Mutating a minibinder against a phage head morphogenesis protein

The target was a putative phage head morphogenesis protein of the SPP1 gp7 family from Desulfonatronum thiosulfatophilum, possibly just one domain of it. Its site combined an N-terminal segment, a short strand and neighboring helices, with several arginines among nonpolar side chains.

Target sequence: MGGQVSTVRPFSLPMRQALKYWAAKIVLDADDFYRLAEDLRGRAFTVGALARANMVNDVYSSLGRALEQGSSFGEWKKSIADVIQASGWDRRRAELIFRTNVQSAFQAGRWKQMQAVKRARPYWRYVSVQDARTRPSHAALHGKVFHADDTFWDTFYPPNGYQCRCTVQTLSERQVEQYGYEVDAGIPGPTLVTDPRTGMETVISPFPDRGWETNQAKEAWTADLSKYPDWMRERLEQVV

Starting binder, 65 residues: MVEEIISLVEQGKITQEQFVKKLREAADKGASLDDLDRAADKFYWPYGVYEETAEEIEAILDKVQ

Computed backbone of the complex, before any changes:
């Protein structure tokens, strides 16, 4: 299972949930977005470095269509050519925006679905892509298994950084026993690692990238709007 | 007995209703629990499964035990 980043597939259940997650967002400018508590940002969307503020909504709408249609990055990039030209985004910036938001929406849809089948598949296994692009902290989590209700997922449920390709596999109790997986618990601590060439010791934290240390999907699916500022709560109450 | 099912899942050419039907057929024809489990695992990931469908799958697997 490692080594591959799933593309969003049209007409699947996680895709339907990803679309619901996306449609429930409130488009904000960057100042308002970053004033939100990190775990509440799943109900908001922003993108910076645009020539005009109204283009944030254009990007949001284009990403929603891309999720619905299963668009490639190339197809999406063509659909927002005017925004790119006006704002001067290079390919790397455009790709970061696309892949991060599409992956986030897909993993949020998976959160909802994985919760729904948790009785049948109560153990979740962290899966990182195993290539040179994968951050060592994310790769260190690969293959670890936790119960679905473990507090580990409050912090480590992917994505765990910009362009993070990590995902989660669900497992039945039978599979955990059959495969001999150990079930971990709680937050992994820092790990001391020795460089084999130099003998120098470093501490590797498996923690997500700064700014990605909360499970935005979990909070986005709750009905508890009381956690949001009053100005955002009114807008959220109008979203179906 | 399950290789056709797995191929369809990997190609994205099978609905949840079709999967349950084919899994039940394979179970009725004597497919092993290991084979049925392998097919189900491919379907649970990466597509996701309705709660009702998950219950149907587990019911099929339980009968084979």
């Amino acid at each position: 299972m490692g080594g591959q980043v799933s593309t969003v597939r049209p007409f699947s259940l996680p895709m339907r949930q990803a679309l619901k997650y996306w449609a429930a967002k409130i488009v904000l400018d960057a100042d308002d977005f970053y004033r939100l508590a990190e775990d509440l940002r799943g109900r908001a969307f922003t993108v910076g470095a645009l020539a005009r503020a109204n283009m944030v909504n254009d990007v949001y709408s284009s990403l929603g269509r891309a999720l619905e249609q299963g668009s490639s990055f190339g197809e999406w990039k063509k659909s927002i050519a005017d925004v790119i030209q006006a704002s001067g985004w290079d390919r790397r910036r455009a790709e970061l925006i696309f892949r991060t938001n599409v992956q986030s929406a897909f993993q949020a849809g998976r959160w909802k679905q994985m919760q729904a089948v948790k009785r049948a598949r109560p153990y979740w296994r962290y899966v990182s892509v195993q290539d040179a692009r994968t951050r060592p902290s994310h790769a260190a989590l690969h293959g670890k298994v936790f119960h679905a209700d473990d507090t580990f997922w409050d912090t480590f449920y992917p994505p765990n950084g910009y362009q993070c390709r990590c995902t989660v596999q669900t497992l039945s109790e039978r599979q955990v026993e059959q495969y001999g997986y150990e079930v971990d618990a709680g937050i992994p601590g820092p790990t001391l690692v020795t460089d084999p060439r130099t003998g120098m010791e470093t501490v590797i934290s498996p923690f997500p990238d700064r700014g990605w240390e909360t499970n935005q999907a979990k909070e986005a699916w709750t009905a508890d709007l009381s956690k949001y500022p009053d100005w955002m709560r009114e807008r959220l109450e109008q979203v179906v | 007995m399950v290789e056709e099912i797995i191929s369809l899942v990997e190609q994205g050419k099978i609905t949840q209703e079709q999967f349950v039907k084919k899994l039940r057929e394979a179970a009725d024809k004597g497919a092993s629990l290991d084979d049925l489990d392998r097919a189900a695992d491919k379907f649970y990931w990466p597509y996701g499964v309705y709660e009702e469908t998950a219950e149907e799958i587990e019911a099929i697997l339980d009968k084979v035990q």

All structures here were modeled, and every effect on binding is a computed estimate that no experiment has checked. Each step mutated the incumbent, meaning the best design so far, and was compared with it. The starting binder had no reliable docking position.

Step 1. E58S shortened and neutralized a glutamate in binder helix 4, whose contacts could not be assigned. The variant scored below the incumbent. It also lacked a dependable pose, so the structures offered no explanation.

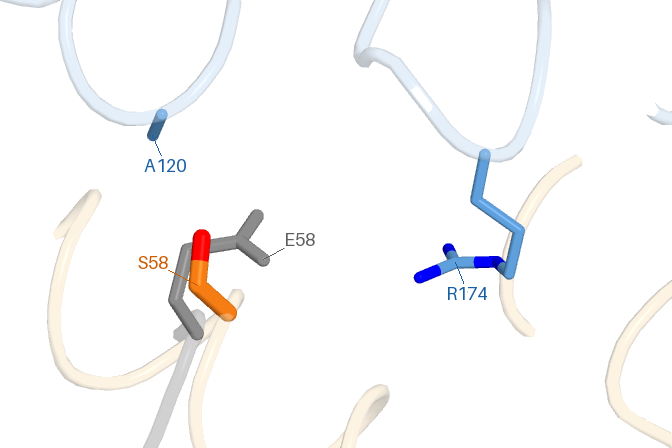
E58S near target A120 and R174, with the old side chain gray, the new one orange and target residues blue. Only one of the repeated predictions is pictured each time, with dashes for its possible hydrogen bonds; the text follows the consensus of the predictions, so the two can differ.

Step 2. E51K reversed a charge in the same helix, again with no known partner. The ranking hardly moved, and the binder's placement stayed uncertain.

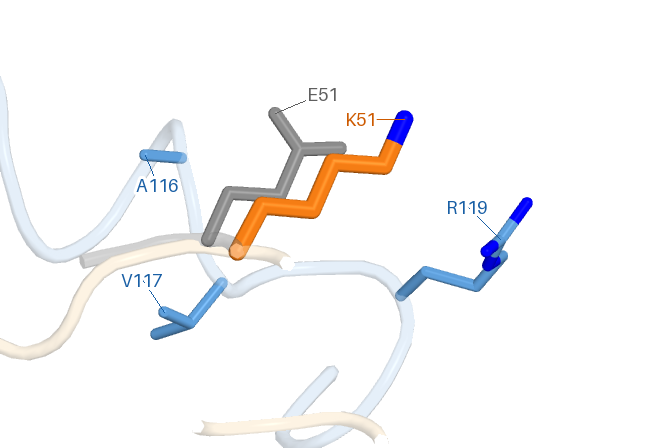
E51K with target A116, V117 and R119.

Step 3. Y44M exchanged a helix 3 tyrosine, its contacts undefined, for a flexible nonpolar chain. It scored level with the incumbent and brought no convincing pose.

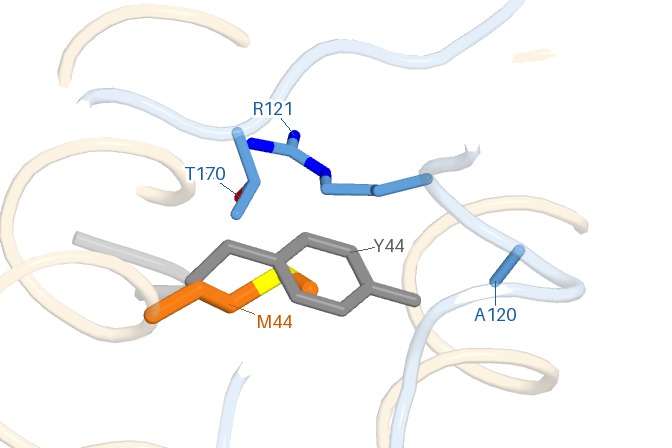
Y44M alongside target A120, R121 and T170.

Step 4. Q16L made a helix 2 position hydrophobic, where the glutamine had no assignable contacts. By the score, the two designs were about equivalent. Docking remained unresolved.

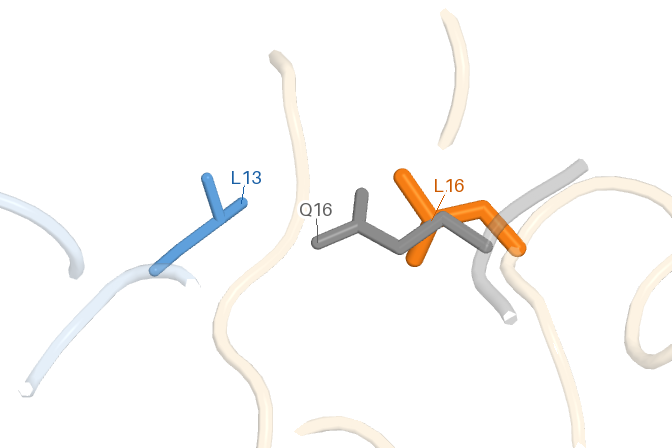
Q16L and target L13.

Step 5. Y44H returned to the helix 3 tyrosine, still without established partners, and substituted a smaller, more polar ring. This ranked lower. Neither model was trustworthy enough to show why.

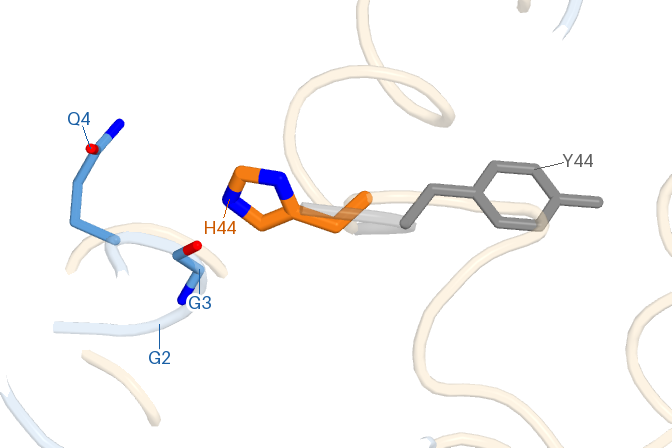
Y44H with target G2, G3 and Q4, the old binder superposed on the new pose.

Step 6. D37W put a large aromatic in place of a helix 3 aspartate with no defined contacts. The result was inferior by the score and still had no settled pose. Losing an acid might be unfavorable against an arginine-rich site, but that was only a guess.

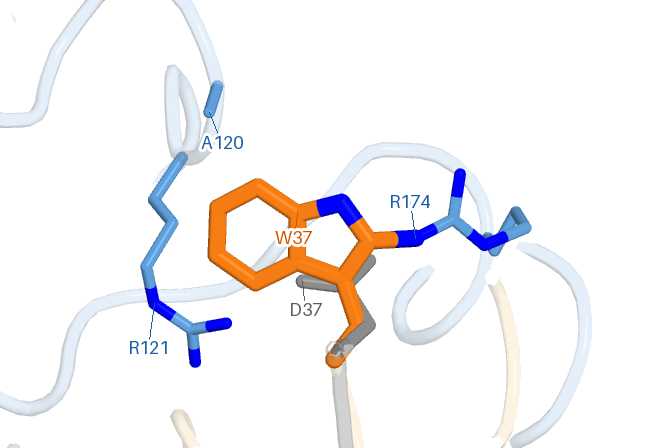
D37W with target A120, R121 and R174, the old binder overlaid on the new pose.

Step 7. D41Y made a similar exchange one turn along, at another aspartate whose partners were unknown. It scored below the incumbent and gave no interpretable interface, leaving the starting sequence in place.

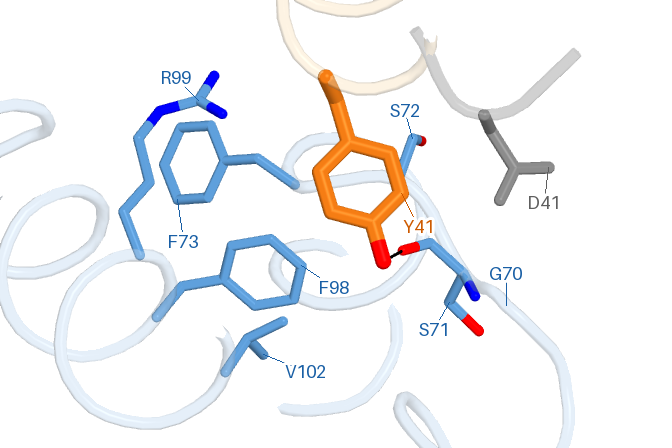
D41Y with target residues including F73, F98 and R99, the old binder fitted onto the new pose.

Step 8. W45F reduced a helix 3 tryptophan, with no assignable contacts, to a single ring. The mutation was predicted to stabilize the complex and was carried forward. The binder now had a credible pose, with F45 lying against the target strand at T167, V168 and Q169. The smaller side chain probably let the helix seat where the indole had been too bulky.

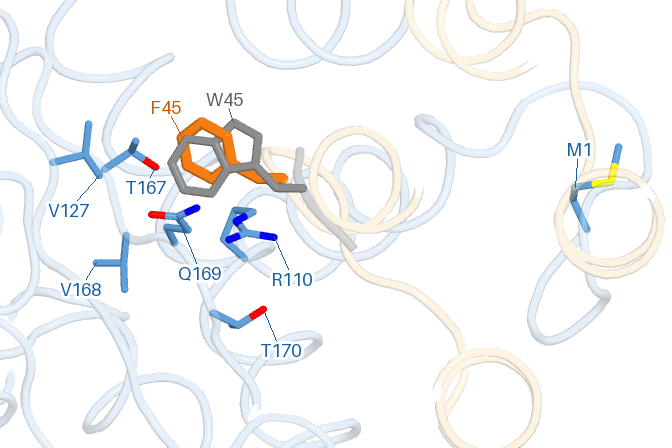
W45F with target M1, R110 and T167 through T170.

Step 9. E58Y, made on the W45F incumbent, replaced a glutamate that now formed a salt bridge with target R121. The variant ranked far lower, and its placement became unreliable. Since serine had also scored poorly here, the missing negative charge was a likelier common cause than size.

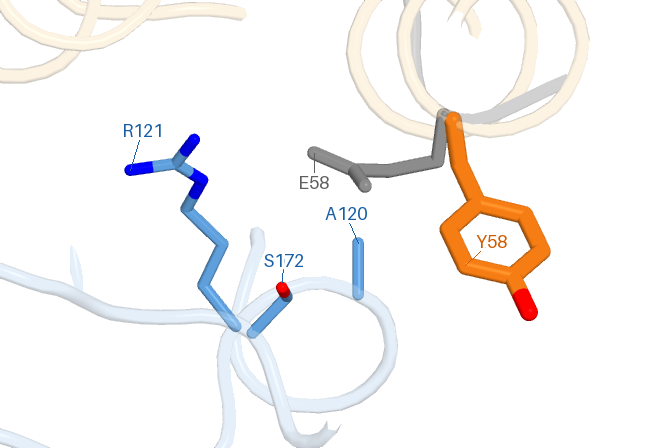
E58Y with target A120, R121 and S172, the variant superposed on the earlier pose.

Step 10. F45N swapped the ring resting on target T167, V168 and Q169 for a small amide. It scored about the same, so F45 stayed. N45 packed against Q169, hydrogen-bonded to T170 and its backbone, and used its own backbone to bond with R110. Elsewhere, binder Y44 gained contact with target V117, while binder E58 reached A120 and formed a salt bridge with R174. Polar bonds apparently compensated for the ring, suggesting that being smaller than tryptophan mattered more than being aromatic.

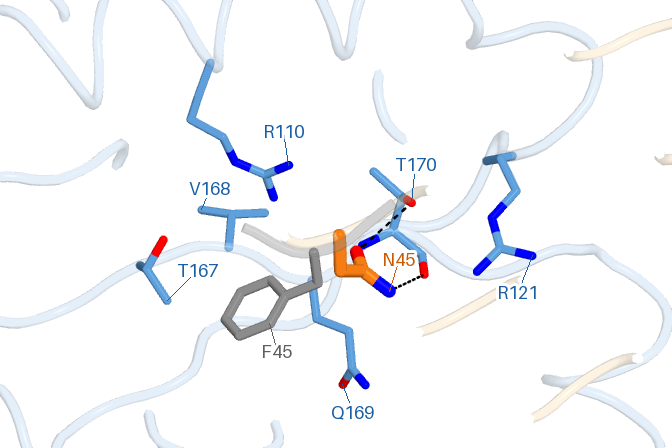
F45N with target R110, R121 and T167 through T170.

Step 11. Y44E replaced a tyrosine that packed against target R121 and made a backbone hydrogen bond to R110. The model predicted strong destabilization of the complex, and no clear pose survived. Nearby arginines were evidently not enough to make an acid suitable. Given the earlier tie for methionine and loss for histidine, albeit in undocked designs, this position seemed to need nonpolar surface.

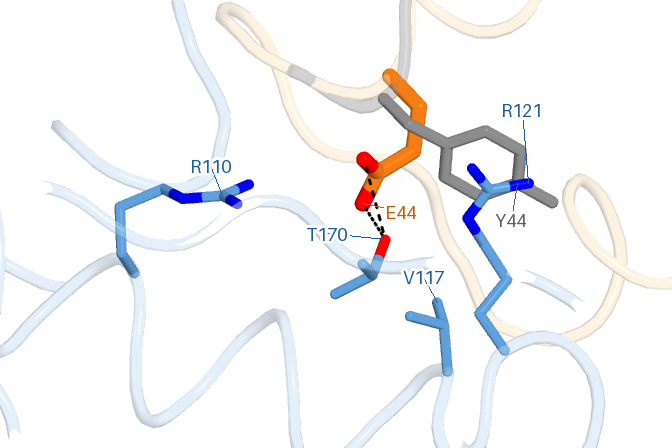
Y44E among target R110, V117, R121 and T170.

Step 12. Y50R placed a positive charge in the loop before helix 4, where the tyrosine had leaned on target L13. The variant ranked alongside the incumbent and was not kept. The pose shifted, and R50 only grazed target V117. New packing of binder D37, Y44 and F45 against target Q175, V117 and F106, respectively, may have offset the lost contact.

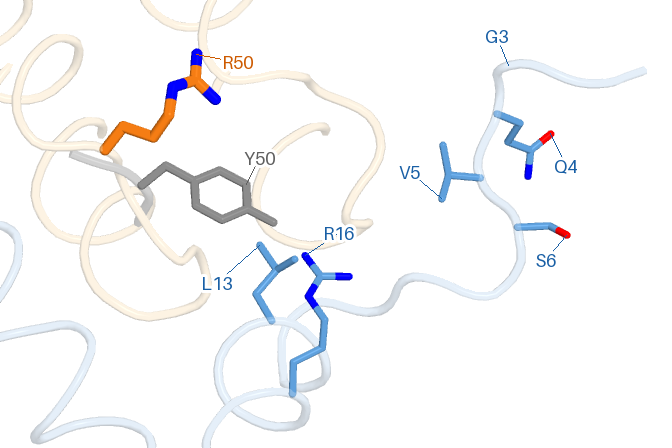
Y50R with target G3 through S6, L13 and R16.

Step 13. A54V enlarged a helix 4 alanine that sat against target V117. It was far inferior by the score, and the binder no longer docked convincingly. The spot probably had room for little more than a methyl group, and valine's branched side chain is also less suited to a helix.

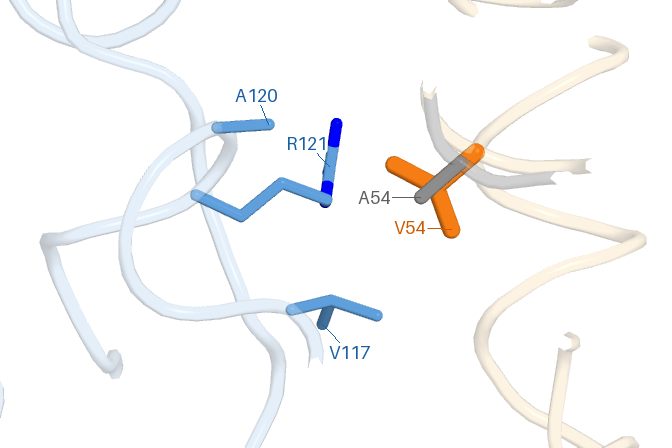
A54V beside target V117, A120 and R121.

Step 14. D41N neutralized an aspartate that formed a salt bridge with target R121 and a hydrogen bond with Q175. No appreciable change in stability was predicted, and D41 was retained. N41 hydrogen-bonded to R121, Q175 and Y179, while binder D37 gained packing and a hydrogen bond with Q175. A polar group of similar shape could apparently stand in for the charge.

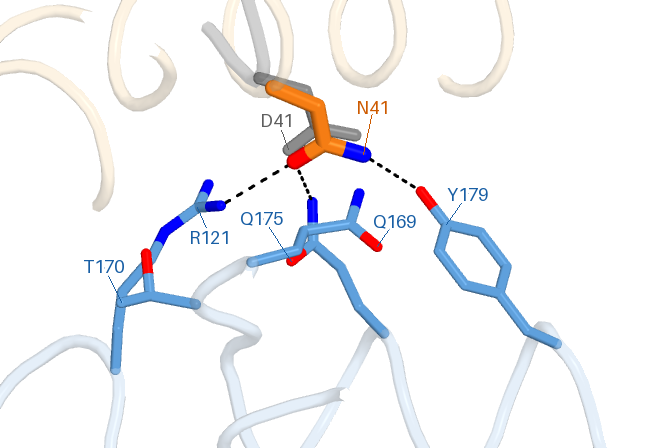
D41N with target R121, Q169, Q175 and Y179.

Step 15. D41L gave that same partner of target R121 and Q175 a purely hydrocarbon side chain. It scored far below the incumbent and lost its defined pose. Leucine could not hydrogen-bond with those residues. Together with the asparagine and tyrosine results, this pointed to a need for a compact polar group.

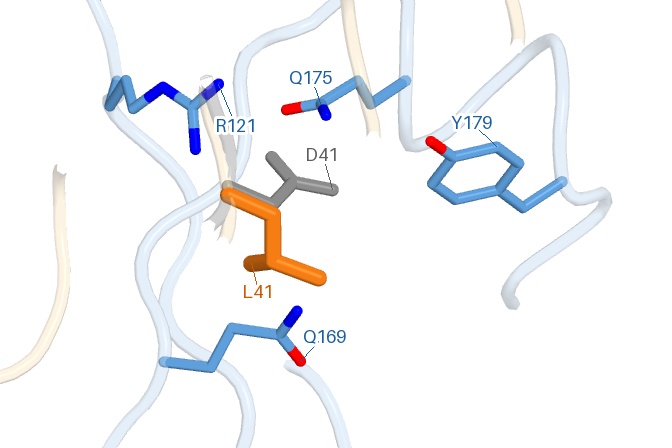
D41L with target R121, Q169, Q175 and Y179, the variant overlaid on the earlier pose.

Step 16. P46Y replaced a helix 3 proline that packed against target F106. The design ranked much higher and became the incumbent. Y46 itself only brushed target F11, while binder D37 and Y44 gained packing against Q175 and V117. Those two contacts had also appeared in step 12 without benefit, so they hardly explained the gain. Removing proline's backbone constraint may have let this end of the helix fit better.

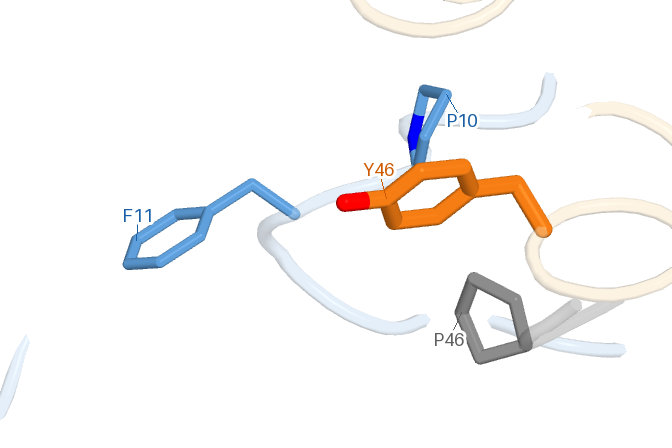
P46Y with target P10 and F11, the old binder superposed on the new pose.

Step 17. Y47M, added to W45F+P46Y, changed the next residue, a tyrosine with no persistent target contact. It scored above the incumbent and was kept. M47 packed along target R9, F11 and S12, and made a backbone-to-backbone hydrogen bond with L13. The slimmer, flexible side chain likely followed the N-terminal segment closely enough for the two main chains to meet.

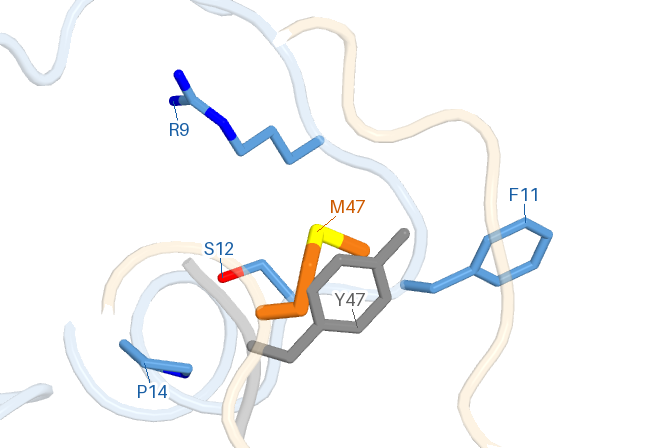
Y47M with target R9, F11, S12 and P14.

The best design overall was W45F+P46Y+Y47M, which ranked far higher than the start and had a confidently predicted interface.

Final binder: MVEEIISLVEQGKITQEQFVKKLREAADKGASLDDLDRAADKFYFYMGVYEETAEEIEAILDKVQ

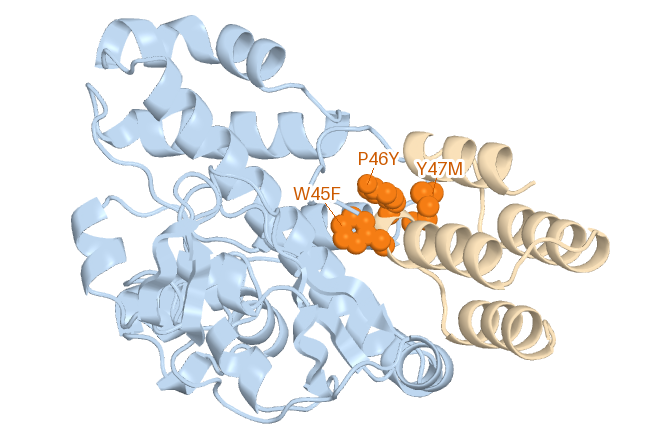
The final complex, with the target pale blue, the binder pale orange and the mutated side chains as orange spheres.

For this target, the predictions favored a central patch of uncharged side chains on binder helix 3. In the final model, Y44 covered target V117 and R121, and F45 packed against M1, F106, R110 and T167. Y46 rested on target R9 and made a backbone hydrogen bond to S12, while M47 ran along R9 and F11 through L13. Position 44 appeared to need nonpolar bulk, and 45 something smaller than tryptophan, with phenylalanine and asparagine scoring alike. Tyrosine was preferred to proline at 46, and methionine to tyrosine at 47. On helix 4, the contact with target V117 favored a small residue, A54.

Around that patch, binder acids met target arginines: D41 and E58 paired with R121, D37 and D62 with R174, and E51 with R119. The evidence was strongest for glutamate at 58 and a compact hydrogen-bonding residue at 41, where asparagine also served. D62 was never varied, and D37 and E51 were mutated only before a pose emerged. The predictions argued against an acid at 44, valine at 54, and hydrophobic or aromatic replacements at 41 and 58.